The target was a DUF3168 domain-containing protein from Burkholderiales.

Target sequence: MSVEGDLFTVLKGLVGNRAYPDIAPQNPVLPFIVYQQVGGQPINFLSGVPDKRNGRFQINVWAKTRSEAGSIIRQAEDAVRLSPTLLADTLNGALSRYEETTGWYGSQQDFSIWFTT

Starting binder: QNPDLSLLTPEQREVYLEARRKYDEVADDPEKQSKYDIVFMIFEFYLDFVVSGGKSKRISNNGKVLYEIGKEKGLSPKEFFAELLKEAKKVLQ

Predicted structure:
């Protein structure tokens, strides 16, 4: 299973299956989640274990209210950290966002995730 | 959250703080920030498996992965951390 597939599995229940890799569809239904890899250091000193990779992943929650966005990102943090298939840790606290053109409230958080290729 | 810096030697603390400073300098670029994530993971591993001896109430997933890698290399946690610290210093140069 890909790390993107594992993330979908972990996150889908929070947002009625509206969890999307990289970009949401046009005119998405709220609430939804977009997740994407935003970084990852090649770990050369780990060449003796070549099947492990680390990536920095960003999760964005979009919702109709600040309270809903905040609730969903907290649940996402718990789900990601407790997943037996994602080996994940938080890299920051949730950052509030607001999209003025839509009136959407956002919450963004970054995670370290280890995965096998 | 932030590690207890009093548990680090002066040399180790200097490495950690340099990584934190550089990380904060690129706060708007997650890809560049990810260069330094490994340094923070190395210190999580140190605190979880060298300082606490694996008896911490909270063992991070980063620490667990690094512990297993060191074990596969035939190294104790202390020996593996010494190797990792050398690589962390290279990342910061």
């Amino acid at each position: 299973m890909s790390v993107e597939g594992d993330l979908f599995t972990v996150l889908k229940g929070l947002v009625g299956n509206r969890a999307y890799p990289d970009i949401a569809p046009q005119n998405p239904v709220l609430p939804f989640i977009v997740y994407q890899q935003v970084g990852g250091q090649p770990i050369n000193f780990l060449s003796g274990v070549p099947d492990k990779r680390n990536g920095r992943f960003q999760i964005n929650v979009w919702a109709k209210t600040r309270s809903e966005a905040g609730s969903i990102i907290r649940q996402a943090e718990d789900a990601v950290r407790l997943s037996p298939t994602l080996l994940a840790d938080t890299l920051n606290g949730a950052l509030s966002r607001y999209e003025e053109t839509t009136g959407w409230y956002g919450s963004q958080q970054d995670f370290s995730i280890w995965f096998t290729t | 959250q932030n590690p207890d810096l009093s548990l680090l030697t002066p040399e180790q603390r200097e490495v950690y703080l340099e990584a934190r400073r550089k990380y904060d300098e690129v706060a708007d670029d997650p890809e560049k920030q990810s260069k330094y994530d490994i340094v923070f993971m190395i210190f999580e591993f140190y605190l979880d498996f060298v300082v606490s001896g694996g008896k911490s109430k909270r063992i991070s997933n980063n620490g667990k992965v690094l512990y297993e890698i060191g074990k596969e290399k035939g190294l104790s946690p202390k020996e593996f951390f010494a190797e990792l610290l050398k690589e962390a210093k290279k990342v910061l140069q």

All structures and binding effects described here were computed, not measured.

The first mutant, p.Met41Thr + p.Asn61Gln + p.Leu66Phe, scored below the starting binder, which remained the running best. In binder helix 2, Thr41 lost methionine's contact with target Asn54. In helix 3, Gln61 dropped a hydrogen bond to the backbone of target Ala88, while Phe66 gained packing against target Ile43 and Trp114. The losses may have outweighed that gain.

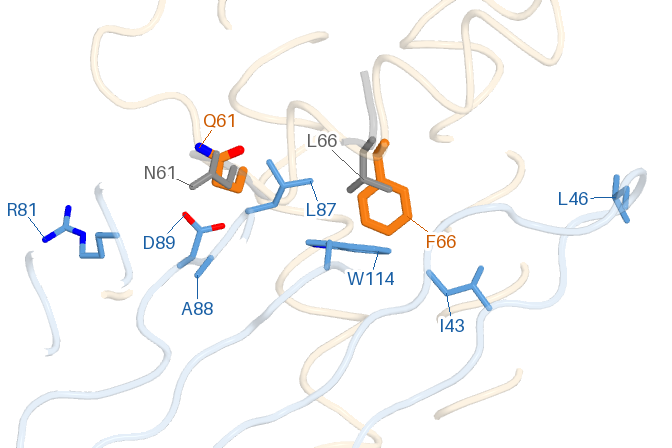
The swaps p.Asn61Gln + p.Leu66Phe, with old side chains gray, new ones orange, and target residues including Ile43, Ala88 and Trp114 blue. The close-ups each come from a single predicted structure, whose polar contacts are dashed; the discussion ignores those that don't recur across predictions.

With p.Tyr23Glu + p.Glu31Pro + p.Ile42Gln, predicted affinity decreased sharply. Target Arg56 lost hydrogen bonds from binder positions 23 (helix 1) and 33 (helix 2). The backbone hydrogen bond between binder residue 31 and target Val38 also disappeared, plausibly because proline lacks an amide hydrogen and restricts the chain.

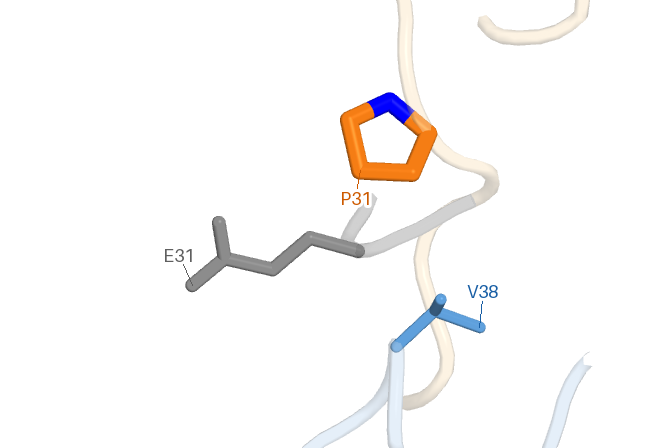
The swap p.Glu31Pro beside target Val38, with the old binder overlaid on the new pose.

The combination p.Gln33Asn + p.Ser60Tyr + p.Leu66Tyr was predicted to be strongly deleterious. Binder Asn33 still bonded to target Arg56, loop residue Tyr60 met target Asp89, and Tyr66 lay against target Leu46 and Trp114. Binder Leu84 left target Phe45, but the contacts did not explain so large a drop.

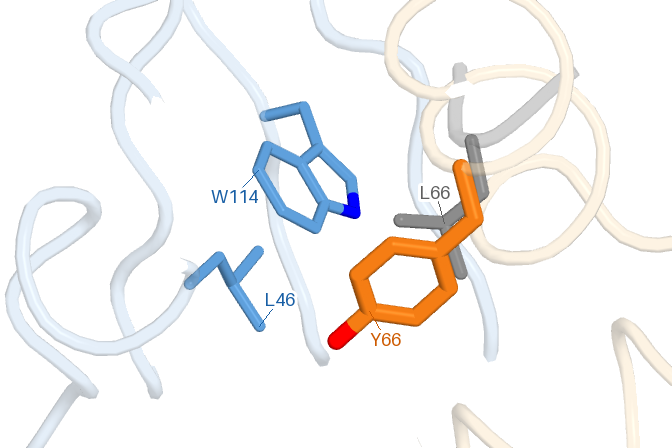
The swap p.Leu66Tyr with target Leu46 and Trp114.

Mutant p.Leu47Gln + p.Phe80Leu scored above the start and became the running best. In binder helix 4, Phe80 had only grazed target Leu46, whereas Leu80 made hydrophobic contact with target Phe45. Binder position 47, in helix 2, had no lasting target contact either way. Neither swap could be credited alone.

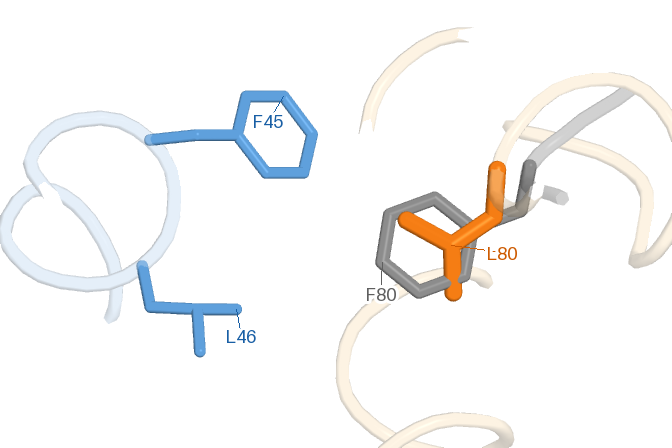
The swap p.Phe80Leu with target Phe45 and Leu46.

With p.Ser52Tyr + p.Leu85Tyr + p.Val91Ile, predicted affinity increased, and all three swaps were carried forward. Neither tyrosine engaged the target, and Ile91 in binder helix 4 only brushed target Gln41. Elsewhere, binder Lys35 reached that glutamine and binder Met41 moved from target Asn54 to Trp114, suggesting an indirect benefit.

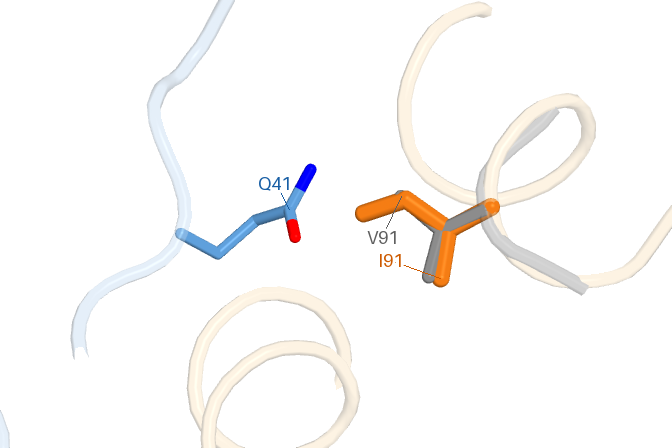
The swap p.Val91Ile near target Gln41.

Mutant p.Glu31Trp + p.Ile38Tyr + p.Lys73Tyr was expected to be a weaker binder and was dropped. Binder Trp31 kept the backbone bond to target Val38 and added packing, while Tyr38 met target Gln41 and Ile43 as isoleucine had. In helix 3, position 73 traded target Phe45 for Leu46 and Pro50. The bulky rings seemed to rearrange the packing without improving it.

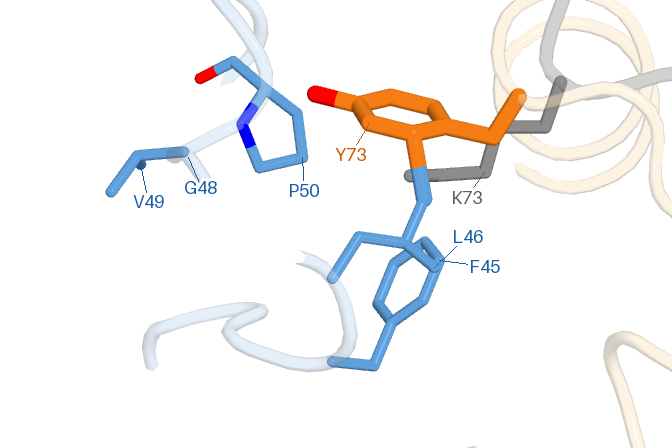
The swap p.Lys73Tyr with target Phe45, Leu46 and Pro50.

The pair p.Gly63Ala + p.Leu80Phe was predicted to be neutral, leaving the running best unchanged. Position 63 in binder helix 3 stayed out of contact, and binder residues 80 and 83 both lost target Phe45. That the phenylalanine could return at no evident cost argued against Leu80 alone explaining the earlier gain.

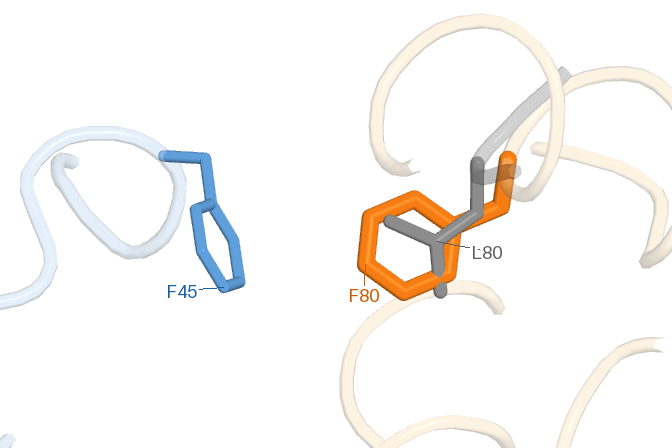
The swap p.Leu80Phe near target Phe45.

The swaps p.Asp37Ala + p.Glu87Gly scored far below the running best. In binder helix 2, Asp37 had formed a salt bridge with target Arg56 and rested on Leu91; the small, uncharged alanine lost the bridge and scarcely reached the leucine. In helix 4, Gly87 gave up contact with target Ile43, and elsewhere the backbone bond to target Val38 vanished. Both the missing charge pair and glycine's tendency to loosen helices could have contributed.

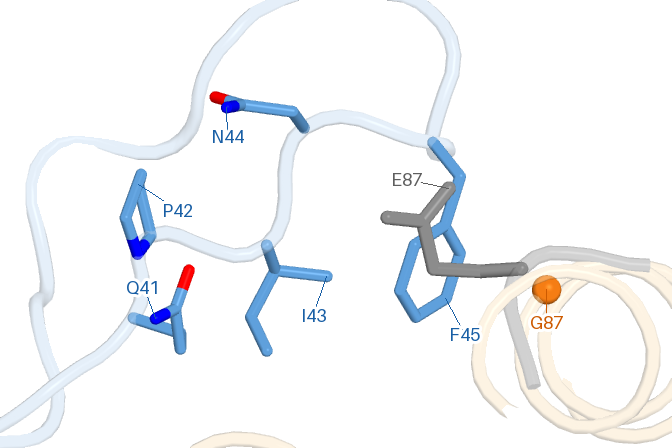
The swap p.Glu87Gly with target Ile43, Asn44 and Phe45.

Mutant p.Leu80Met + p.Glu83Lys scored about level with the running best and was not kept. Both helix 4 positions still rested against target Phe45. The charge reversal was perhaps tolerated because glutamate and lysine both offer methylene groups to an aromatic ring.

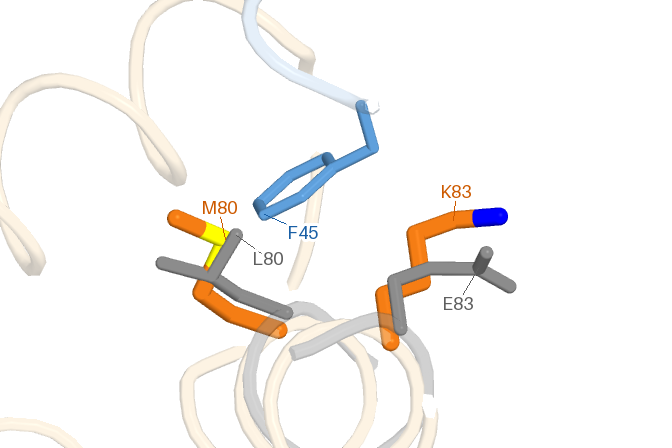
The swaps p.Leu80Met + p.Glu83Lys beside target Phe45.

The combination p.Glu44Arg + p.Ser56Ala + p.Lys90Glu was predicted to be beneficial and became the running best. None of the new residues, in helix 2, a loop and helix 4 respectively, held a lasting target contact. The changes appeared in binder helix 3, where Asn61 gained a hydrogen bond to the backbone of target Arg81. Binder Asn62 gained one to the backbone of target Leu87 while giving up side-chain bonds to target Asp89 and Trp114. The benefit was probably indirect, perhaps through a small shift in how the helix was seated.

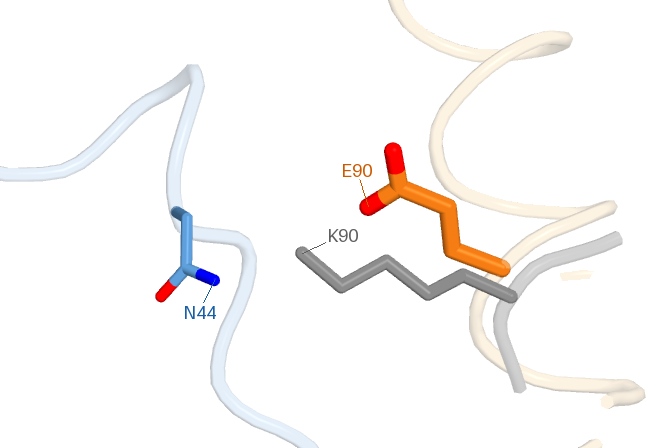
The swap p.Lys90Glu near target Asn44.

For p.Ile38Val + p.Asn61Thr, predicted affinity decreased. The shorter Val38 in binder helix 2 no longer reached target Asn54. Binder Thr61 gained a hydrogen bond to target Asp89 but lost the one to the Arg81 backbone. Its neighbor Asn62 let go of the backbones of target Leu87 and Ser112, returning to Asp89 and Trp114, and binder Tyr23 lost its bond to target Arg56. Even conservative swaps could apparently unsettle this polar network.

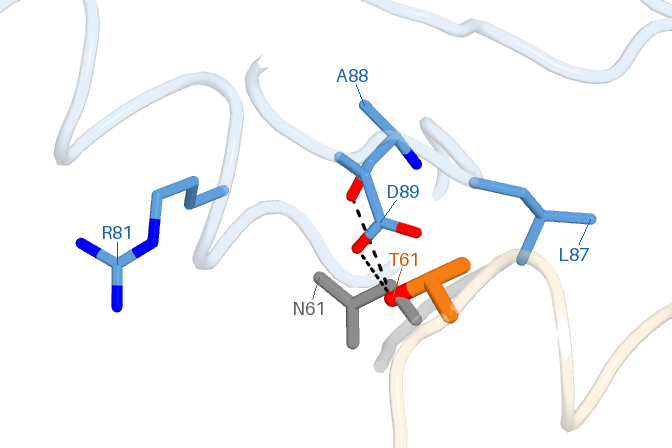
The swap p.Asn61Thr with target Arg81, Leu87, Ala88 and Asp89.

Mutant p.Lys35His + p.Glu72Asp + p.Glu83Gln scored below the running best. Binder His35 made firmer contact with target Gln41, but Asp72 lost a faint touch on target Pro50, and Gln83 drew back from target Phe45. The binder's Asn61 and Asn62 also lost bonds to the target backbone at Arg81, Leu87 and Ser112, which may have mattered more than the local changes.

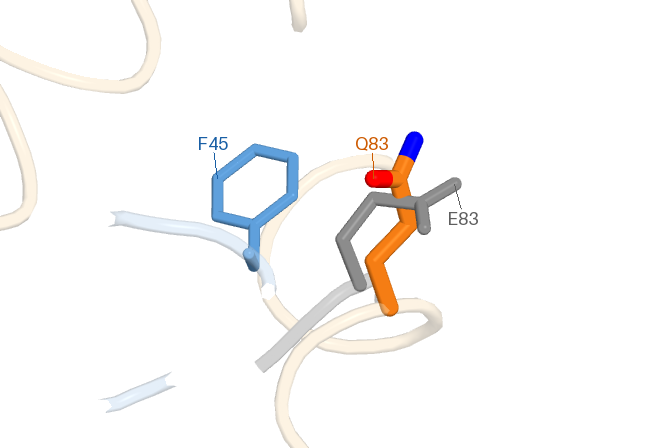
The swap p.Glu83Gln near target Phe45.

The pair p.Gln33Met + p.Lys73Arg was predicted to be deleterious. Binder Met33 still lay against target Arg56 but could not replace glutamine's hydrogen bond, and the bond from binder Tyr23 went too. In helix 3, Lys73 had bonded to the backbones of target Phe45 and Val49; arginine bonded to target Ser47 instead and lost contact with Leu46. Keeping the positive charge thus did not preserve the contacts, possibly because the broad guanidinium group fitted this target loop differently.

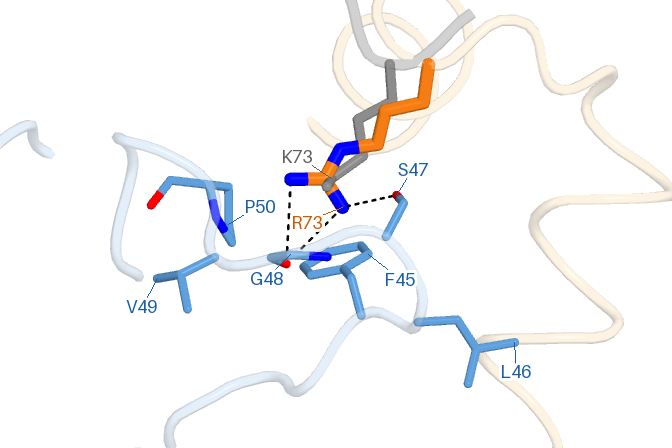
The swap p.Lys73Arg with target Phe45, Leu46, Ser47 and Val49.

Mutant p.Leu84Met + p.Glu87Asn + p.Ile91Met, altered only in helix 4, was expected to be a weaker binder. Binder Glu87 had touched target Ile43 and Asn44 and bonded to the backbones of Asn44 and Phe45, whereas the shorter asparagine engaged only Phe45. Both methionines also settled on that ring, with position 91 leaving target Gln41. Extra packing around one residue seemingly failed to make up for a narrower grip.

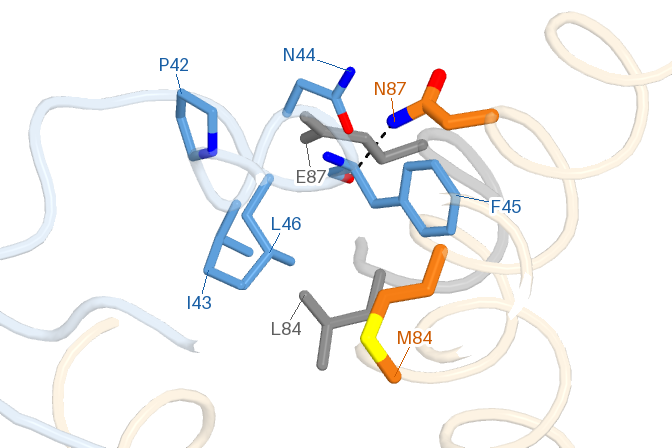
The swaps p.Leu84Met + p.Glu87Asn with target Ile43, Asn44, Phe45 and Leu46.

With p.Glu31Leu + p.Asn61Tyr + p.Glu87Arg, predicted affinity decreased steeply. Binder Leu31 kept the bond to target Val38, which needed only its main chain. Tyr61 stayed against target Leu87 and Ala88 but lost asparagine's bonds to the Arg81 and Ala88 backbones, and binder Arg87 merely skimmed target Asn44 and Phe45. Losing hydrogen bonds to the target backbone at two separate sites was a likely cause.

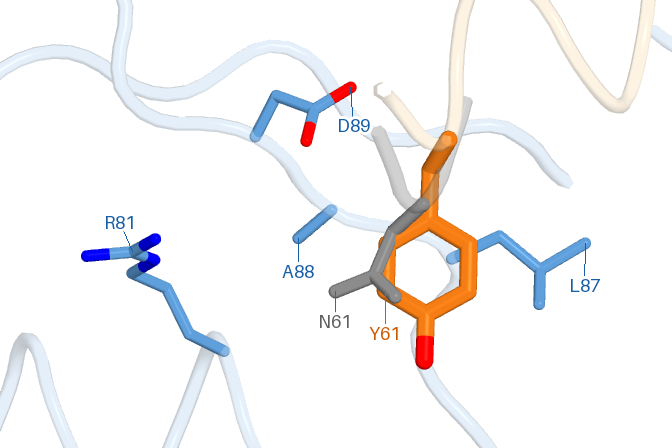
The swap p.Asn61Tyr with target Arg81, Leu87, Ala88 and Asp89.

Mutant p.Asp37Leu + p.Val65Tyr + p.Ile69Arg scored far below the running best. Binder Leu37 touched target Arg56 but could not pair with its charge, and that arginine also lost contacts from binder Tyr23, Gln33 and Ser34. In helix 3, Tyr65 gained a hydrogen bond and Arg69 a salt bridge, both with target Asp51, although position 69 gave up target Pro50 and Trp114. The new polar contacts apparently could not offset the lost bridge and hydrophobic packing.

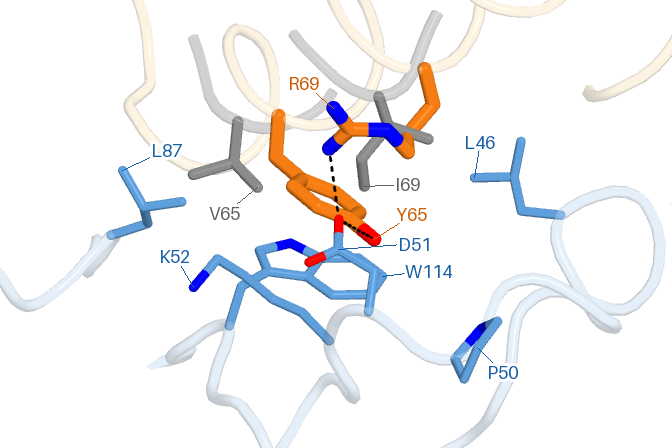
The swaps p.Val65Tyr + p.Ile69Arg with target Leu46, Pro50, Asp51 and Trp114.

The overall best design scored far above the start, with a confidently predicted interface. It combined p.Leu47Gln + p.Phe80Leu, then p.Ser52Tyr + p.Leu85Tyr + p.Val91Ile, then p.Glu44Arg + p.Ser56Ala + p.Lys90Glu.

Final binder: QNPDLSLLTPEQREVYLEARRKYDEVADDPEKQSKYDIVFMIFRFYQDFVVYGGKAKRISNNGKVLYEIGKEKGLSPKELFAELYKEAKEILQ

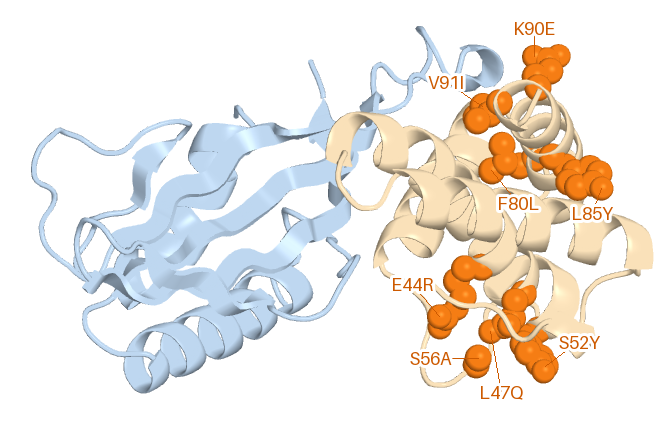
The whole final complex, with the target pale blue, the binder pale orange, and side chains that differ from the start as orange spheres.

The predictions favored a binder that surrounded target Arg56 with polar partners: an acidic Asp37, supported by hydrogen bonds from Tyr23 and Gln33. Nearby, binder position 31 needed a backbone able to bond to target Val38. In binder helix 3, the short amides of Asn61 and Asn62 suited the target backbone around Leu87 to Asp89, while aliphatic Val65, Leu66 and Ile69 covered target Trp114. The target stretch from Gln41 to Val49 was best met by hydrophobic binder residues at 38, 84 and 91, with Lys73 and Glu87 bonding to its backbone. Binder positions 80 and 83 were more forgiving.

Because swaps always came in groups, these preferences remained inferences. The predictions disfavored mutants that removed the charge at 37, put proline at 31, replaced Asn61, Lys73 or Glu87, or added bulky aromatics to the contact face of helix 3. The predicted gains came from keeping that core intact while changing residues at its rim or away from the target.